# Shaping a minibinder against an arrestin-like domain

A tryptophan offers its broad aromatic ring from one strand of the binding site on this target, an arrestin-like N-terminal domain-containing protein from Planctomycetota. Much of the remaining site consists of loops that mix hydrophobic and charged side chains.

Target sequence: MIQIKIENEASVFTPGDQINGVVHWSDLTGDSLEVRLIWFTIGKGDRDFELVATHRVVSYGPSGSERFQFEAPRRPQSFSGKLISLQWAIEAIVFPDQDAARVDLVISNSGQEINIAESSE

Starting 84-residue minibinder: ELLDKRIFKAENGPDGTVYEVYIEYEKDGKEYAIANLVFSANEDGTPNWDDAGDFTLVDLETDEKVIVEKDDPEYEELLEIAKQ

This is the structural model for those sequences.
Amino acid sequence: MIQIKIENEASVFTPGDQINGVVHWSDLTGDSLEVRLIWFTIGKGDRDFELVATHRVVSYGPSGSERFQFEAPRRPQSFSGKLISLQWAIEAIVFPDQDAARVDLVISNSGQEINIAESSE
Amino acid sequence: ELLDKRIFKAENGPDGTVYEVYIEYEKDGKEYAIANLVFSANEDGTPNWDDAGDFTLVDLETDEKVIVEKDDPEYEELLEIAKQ
Repeated sequence: MIQIKIENEASVFTPGDQINGVVHWSDLTGDSLEVRLIWFTIGKGDRDFELVATHRVVSYGPSGSERFQFEAPRRPQSFSGKLISLQWAIEAIVFPDQDAARVDLVISNSGQEINIAESSE
Repeated sequence: ELLDKRIFKAENGPDGTVYEVYIEYEKDGKEYAIANLVFSANEDGTPNWDDAGDFTLVDLETDEKVIVEKDDPEYEELLEIAKQ
């Protein structure tokens, strides 16, 4: 079991903000655990993604917890587009099994996802 | 001027590829985005910029959005920014 908790249950950040959290895990059998800051696209086409930052758990064992901190990047911003959306996330992955947990984030200048969806007529 | 450029394959399947482009740029100390810029691929799979439709210009400070149509005077200038 892997669980990610973001400080103050925050899910929205502005570039330069500190994203503070704790990863909790129990009954893991893998070799290593990483916490990652990523973005990816949602849509019908190819899935684009980028691994922006990694926190490798230092005191990994079958169970434990560890704090992590990332800085919210300037770009790209979270948006909802005509055909695709871009979403940020914190993801914790155990290797080699690749069991994972994920918490979705919004990173934008305005503190809201940029909504650019086609207006209905 | 160009701050960020993302070109996505928003659709990719048996009916062909559709690209969607998201650009952030700066002009006169203000930041803007070009979004919803959508077009099909050429026969060789490359972007067909001539197929581009209307798109949205976003003022990133205010979230104000304006649709830029092909006959608008700034359309070609903004499209050229996206092509960089």

The binder's first strand lays Phe8 against that tryptophan, Trp39, and pairs its backbone with target Gly45 and Asp46. Each variant is built on and compared with the working design, the best one so far. All structures and outcomes here come from computation, and none has been measured.

Variant 1. The pair p.Arg6Leu and p.Glu20Ser gives a poorer predicted binder. In the working design, binder Arg6 rests against target Pro76, while binder Glu20 hydrogen-bonds to the target backbone at Lys82, Leu83 and Ile84. The variant has no reliably modelled binding position, so its contacts are unknown and neither mutation can be blamed alone.

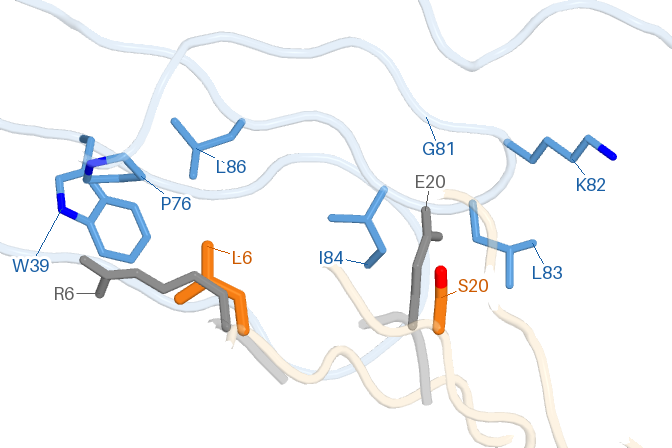
Mutations p.Arg6Leu and p.Glu20Ser, with old side chains gray, new ones orange, and target residues including Trp39, Pro76 and Lys82 to Ile84 blue. Here and below, any dashes link polar atoms that lie close in one sampled model; the description keeps to bonds found in a majority of the models.

Variant 2. The mutation p.Leu37Ile brings a large predicted gain. On the binder's third strand, Leu37 has no consistent partner, whereas Ile37 meets target Lys82 and Leu83. Nearby, binder Asn36 gives up contacts with target Lys82 and Ile116, and binder Glu20 settles against target Gly81 and Lys82. Isoleucine branches closer to the backbone than leucine, which suits a strand and may present its hydrophobic surface better to this loop. The mutation joins the working design.

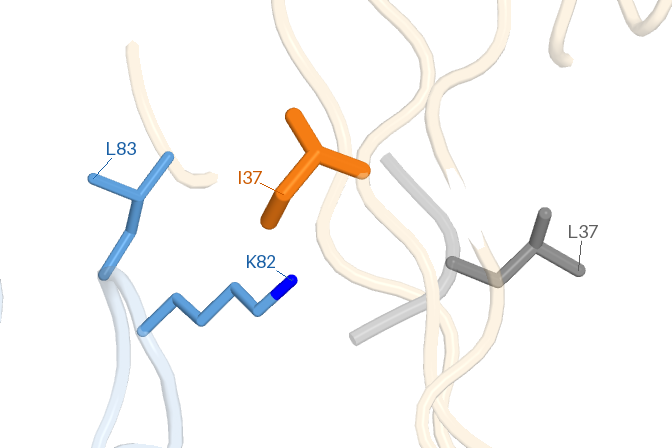
Mutation p.Leu37Ile beside target Lys82 and Leu83.

Variant 3. With p.Tyr22Leu and p.Glu24Ala, predicted binding is much weaker. Binder Tyr22 ordinarily lies against target Phe79, Ile114 and Ile116, and binder Glu24 forms a salt bridge with target Arg75 and a hydrogen bond with target Gln77. The variant cannot be placed with confidence. Removing both an aromatic surface and a complementary charge plausibly explains the loss, though their shares are unknown.

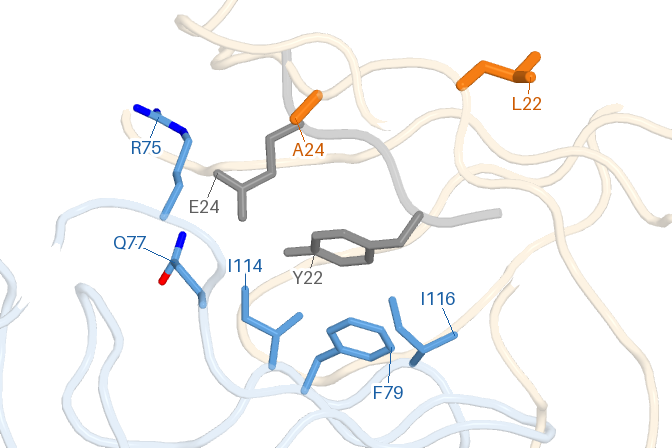
Mutations p.Tyr22Leu and p.Glu24Ala laid onto the earlier design's pose, with target Arg75, Gln77, Phe79, Ile114 and Ile116.

Variant 4. Combining p.Asp4Arg and p.Ala10Ile is predicted to be strongly deleterious. Binder Asp4 sits against target Arg75, and binder Ala10 pairs its backbone with target Gly45 while touching Leu83 and Ile84. No dependable complex emerges for the variant. The new arginine may repel target Arg75, the isoleucine may crowd the backbone pairing, or both.

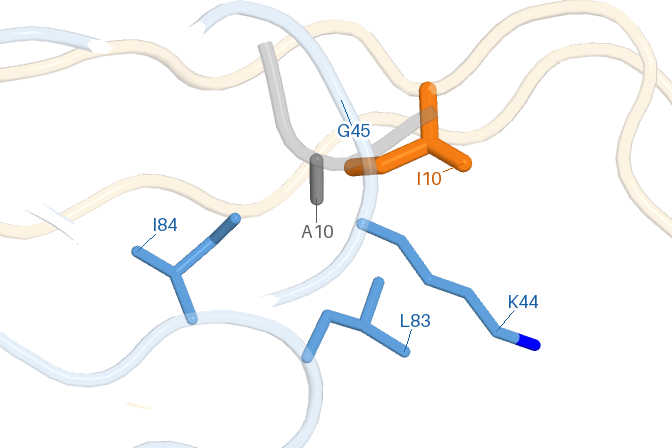
Mutation p.Ala10Ile among target Lys44, Gly45, Leu83 and Ile84.

Variant 5. A design carrying p.Glu11Tyr underperforms markedly in silico. Both the old and new residues, on the binder's first strand, only graze target Gly45. Elsewhere, binder Ile37 loses target Lys82 and Leu83, and binder Asn36 returns to Lys82. This partial reversal of the changes in variant 2 may matter, but the local contacts do not explain it.

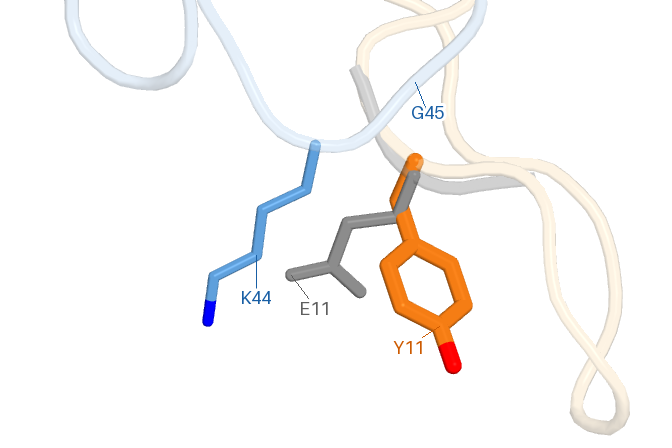
Mutation p.Glu11Tyr near target Lys44 and Gly45.

Variant 6. The charge reversal p.Glu31Arg is predicted to be neutral. Although binder Glu31 forms salt bridges with target Arg74 and Arg75 in the starting model, in the current working design it merely brushes target Asn109, as does its replacement. This third-strand position apparently has little to lose at this stage, and Glu31 stays.

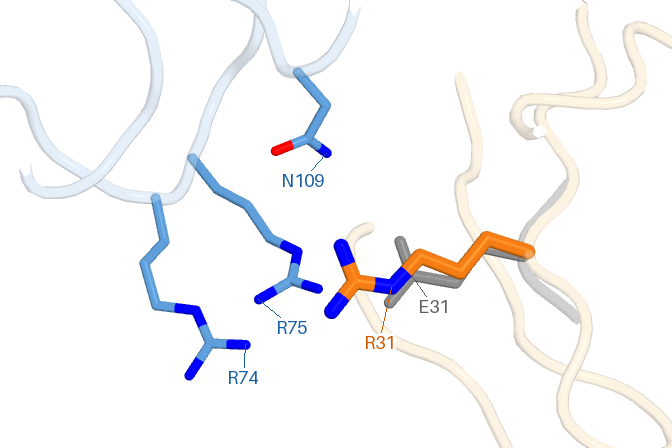
Mutation p.Glu31Arg with target Arg74, Arg75 and Asn109.

Variant 7. The mutation p.Ile37Trp causes a large predicted loss. Tryptophan still contacts target Lys82 and Leu83, but binder Glu20 no longer lies against target Gly81 and Lys82. New contacts, including a salt bridge from binder Arg6 to target Glu50, do not compensate. The large ring probably fits this loop less well than isoleucine, despite having the same partners.

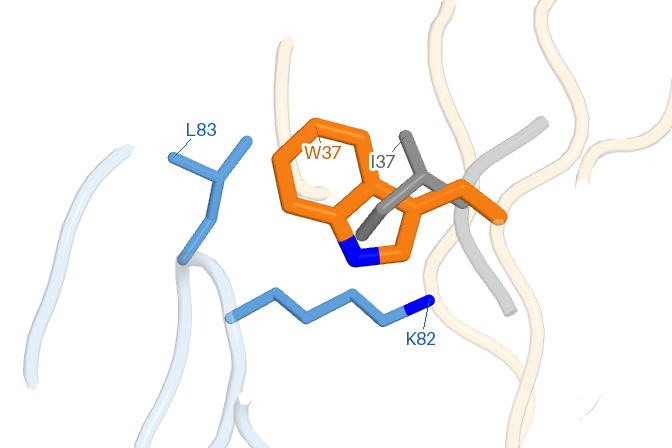
Mutation p.Ile37Trp beside target Lys82 and Leu83.

Variant 8. Together, p.Glu20Leu and p.Asp54Asn make a better predicted binder. On the binder's second strand, position 20 trades hydrogen bonds to the target backbone for hydrophobic contact with target Phe79, Ile84 and Ile116. In a binder loop, Asp54 scarcely reaches target Lys82, whereas Asn54 hydrogen-bonds to target Glu118. Binder Arg6 also gains a salt bridge to target Glu50, and binder Thr56 a hydrogen bond to the backbone of target Ile116. Leucine plausibly suits the nonpolar patch, and a neutral amide can approach a glutamate that aspartate would repel. Neither mutation is tested alone, and both join the working design.

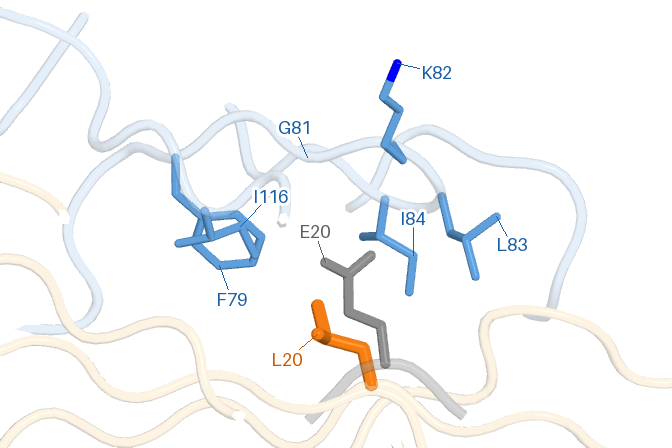
Mutation p.Glu20Leu with target Phe79, Gly81 to Ile84, and Ile116.

Variant 9. Predicted binding becomes far weaker with p.Glu11Leu and p.Glu24Arg. Binder Glu11 has only marginal contact with target Gly45, but binder Glu24 engages target Arg75 and the backbone of Gln77. The variant's placement is uncertain. Repulsion between arginines is a reasonable inference, yet variant 5 warns that replacing Glu11 can itself be costly.

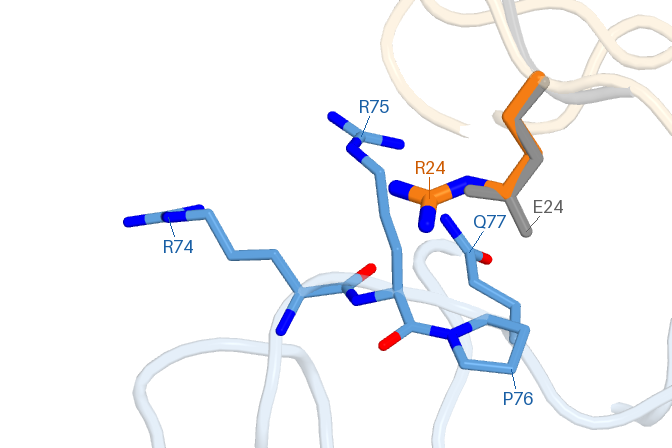
Mutation p.Glu24Arg laid onto the earlier design's pose, beside target Arg74 to Gln77.

Variant 10. The mutation p.Thr56Phe yields a much poorer predicted binder. Thr56, on the binder's fourth strand, hydrogen-bonds to the backbone of target Ile116. Phenylalanine spreads across target Ile116, Ala117 and Glu118 but loses that bond, and binder Asn54 parts from Glu118. Broader contact seems a poor exchange for these polar links.

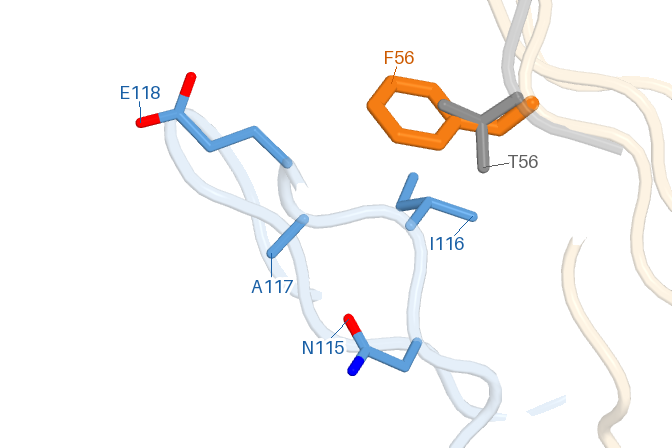
Mutation p.Thr56Phe along target Asn115 to Glu118.

Variant 11. The conservative p.Asp63Glu is predicted to be deleterious. On the binder's fifth strand, either acid hydrogen-bonds to target Ser110, and glutamate additionally leans on target Ser110 and Gln112. The contacts offer no clear reason for the loss.

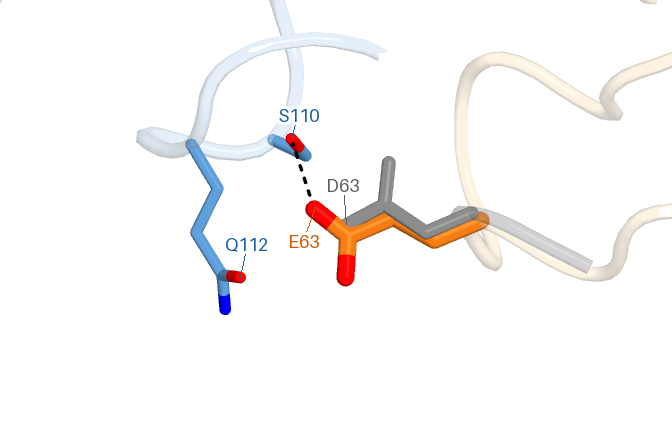
Mutation p.Asp63Glu near target Ser110 and Gln112.

Variant 12. Pairing p.Lys9Gln with p.Glu31Arg produces a large predicted loss. Binder position 9 keeps its backbone bond to target Asp46 but no longer nestles against it, and binder Asn12 loses Asp46 too. Binder Glu31 now has a salt bridge to target Arg75 and a hydrogen bond to Asn109; arginine forfeits these and approaches the like charge of target Arg74. The reversal tolerated in variant 6 may be costly in this new setting, although p.Lys9Gln could also be responsible.

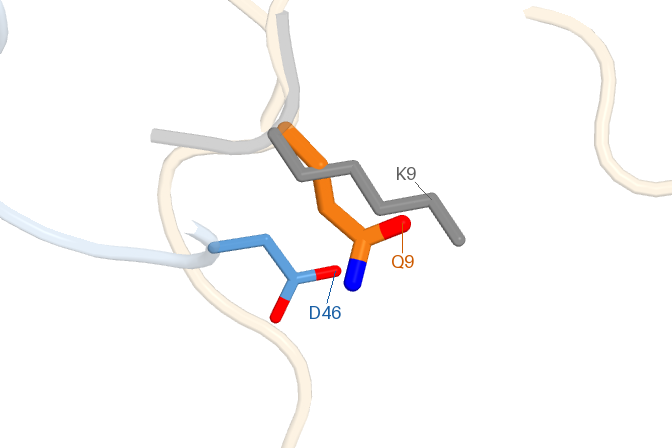
Mutation p.Lys9Gln beside target Asp46.

Variant 13. With p.Ala10Met, the design underperforms in silico. Methionine retains alanine's contact with target Leu83 and Ile84 and reaches Lys44, but the backbone hydrogen bond to target Gly45 disappears. So does the bond from binder Asn12 to target Asp46. As suspected in variant 4, bulk here seems to disturb the first strand's pairing.

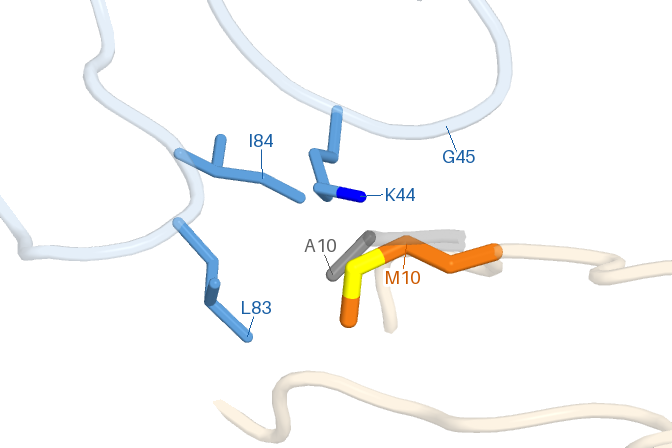
Mutation p.Ala10Met among target Lys44, Gly45, Leu83 and Ile84.

Variant 14. The mutation p.Ala33Ile leaves predicted binding essentially unchanged. Ala33, on the binder's third strand, hardly reaches target Ile114, while isoleucine contacts both it and target Gln77. However, binder Tyr22 loses target Ile116, and binder Glu24 loses its bond to the Gln77 backbone. Gains and losses may cancel, and Ala33 is retained.

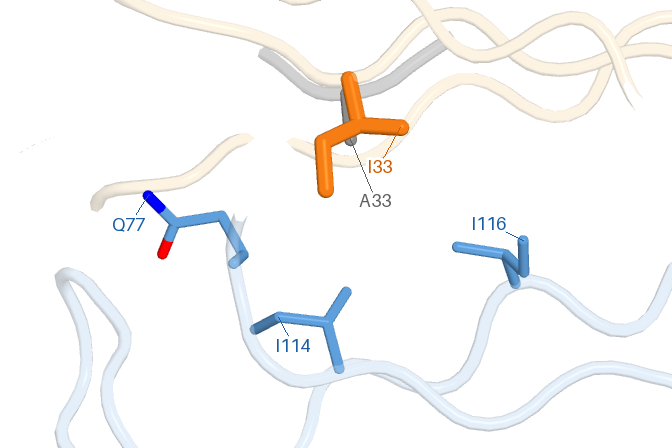
Mutation p.Ala33Ile with target Gln77, Ile114 and Ile116.

Variant 15. Predicted binding is weaker with p.Lys65Leu. From the binder's fifth strand, Lys65 hydrogen-bonds to target Asn115 and the backbone of Ala117. Leucine touches target Ile116 instead, and the bond from binder Asn54 to target Glu118 is also lost. This stretch of target appears to favor a hydrogen-bond donor over added hydrophobic contact.

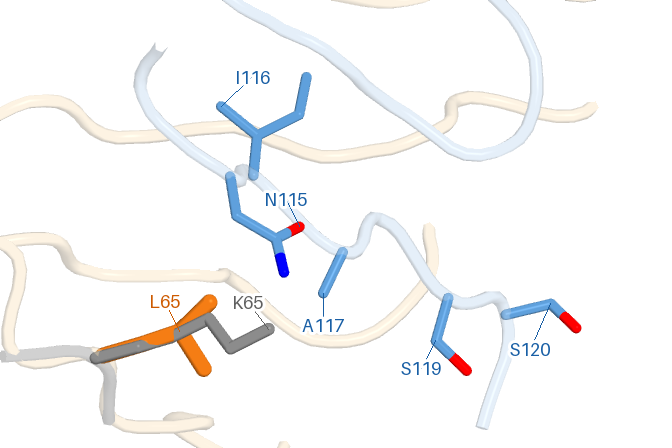
Mutation p.Lys65Leu near target Asn115 to Ala117, Ser119 and Ser120.

Variant 16. The combination of p.Leu20Trp and p.Lys65Met is predicted to be strongly deleterious. Binder Trp20 keeps target Ile84 and Ile116 but exchanges Phe79 for Glu118. Binder Met65 lies along target Asn115 to Ala117 without lysine's hydrogen bonds, and binder Asn54 again loses its bond to target Glu118. An oversized ring and a missing donor may both contribute.

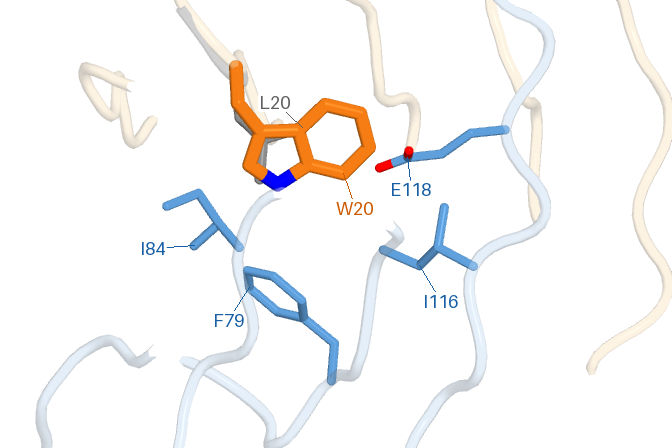
Mutation p.Leu20Trp with target Phe79, Ile84, Ile116 and Glu118.

The best design overall is variant 8, carrying p.Glu20Leu, p.Leu37Ile and p.Asp54Asn. It far outperforms the starting design in silico, and its interface is modelled with confidence.

Final sequence: ELLDKRIFKAENGPDGTVYLVYIEYEKDGKEYAIANIVFSANEDGTPNWDDAGNFTLVDLETDEKVIVEKDDPEYEELLEIAKQ

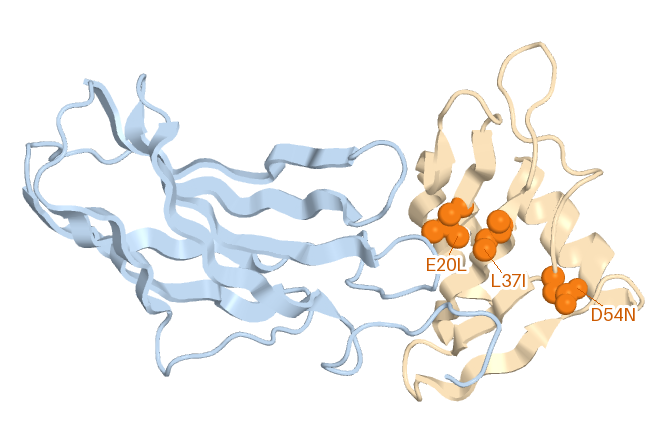
The final complex, with the target pale blue, the binder pale orange, and side chains that differ from the start as orange spheres.

The predictions favor a binder with a closely fitted hydrophobic center. Binder Phe8, never varied here, covers target Trp39. Leucine at binder position 20 and tyrosine at 22 meet target Phe79 and Ile116, while isoleucine at 37, the only mutation with a predicted gain on its own, meets target Leu83. A small residue at binder position 10 appears to preserve backbone pairing with target Gly45 and Asp46.

Around this center, the models favor polar partners: acids at binder positions 24 and 31 for target Arg75, asparagine at 54 for target Glu118, aspartate at 63 for target Ser110, and threonine at 56 and lysine at 65 for target Asn115 to Ala117. The preferences at 20, 22, 24, 31 and 54 rest on paired mutations and are less certain. The predictions argue against replacing binder Glu11 with tyrosine, adding bulk at binder positions 10, 37 or 56, pointing positive charge at the target's arginines, and giving up hydrogen bonds at the rim merely to touch more surface.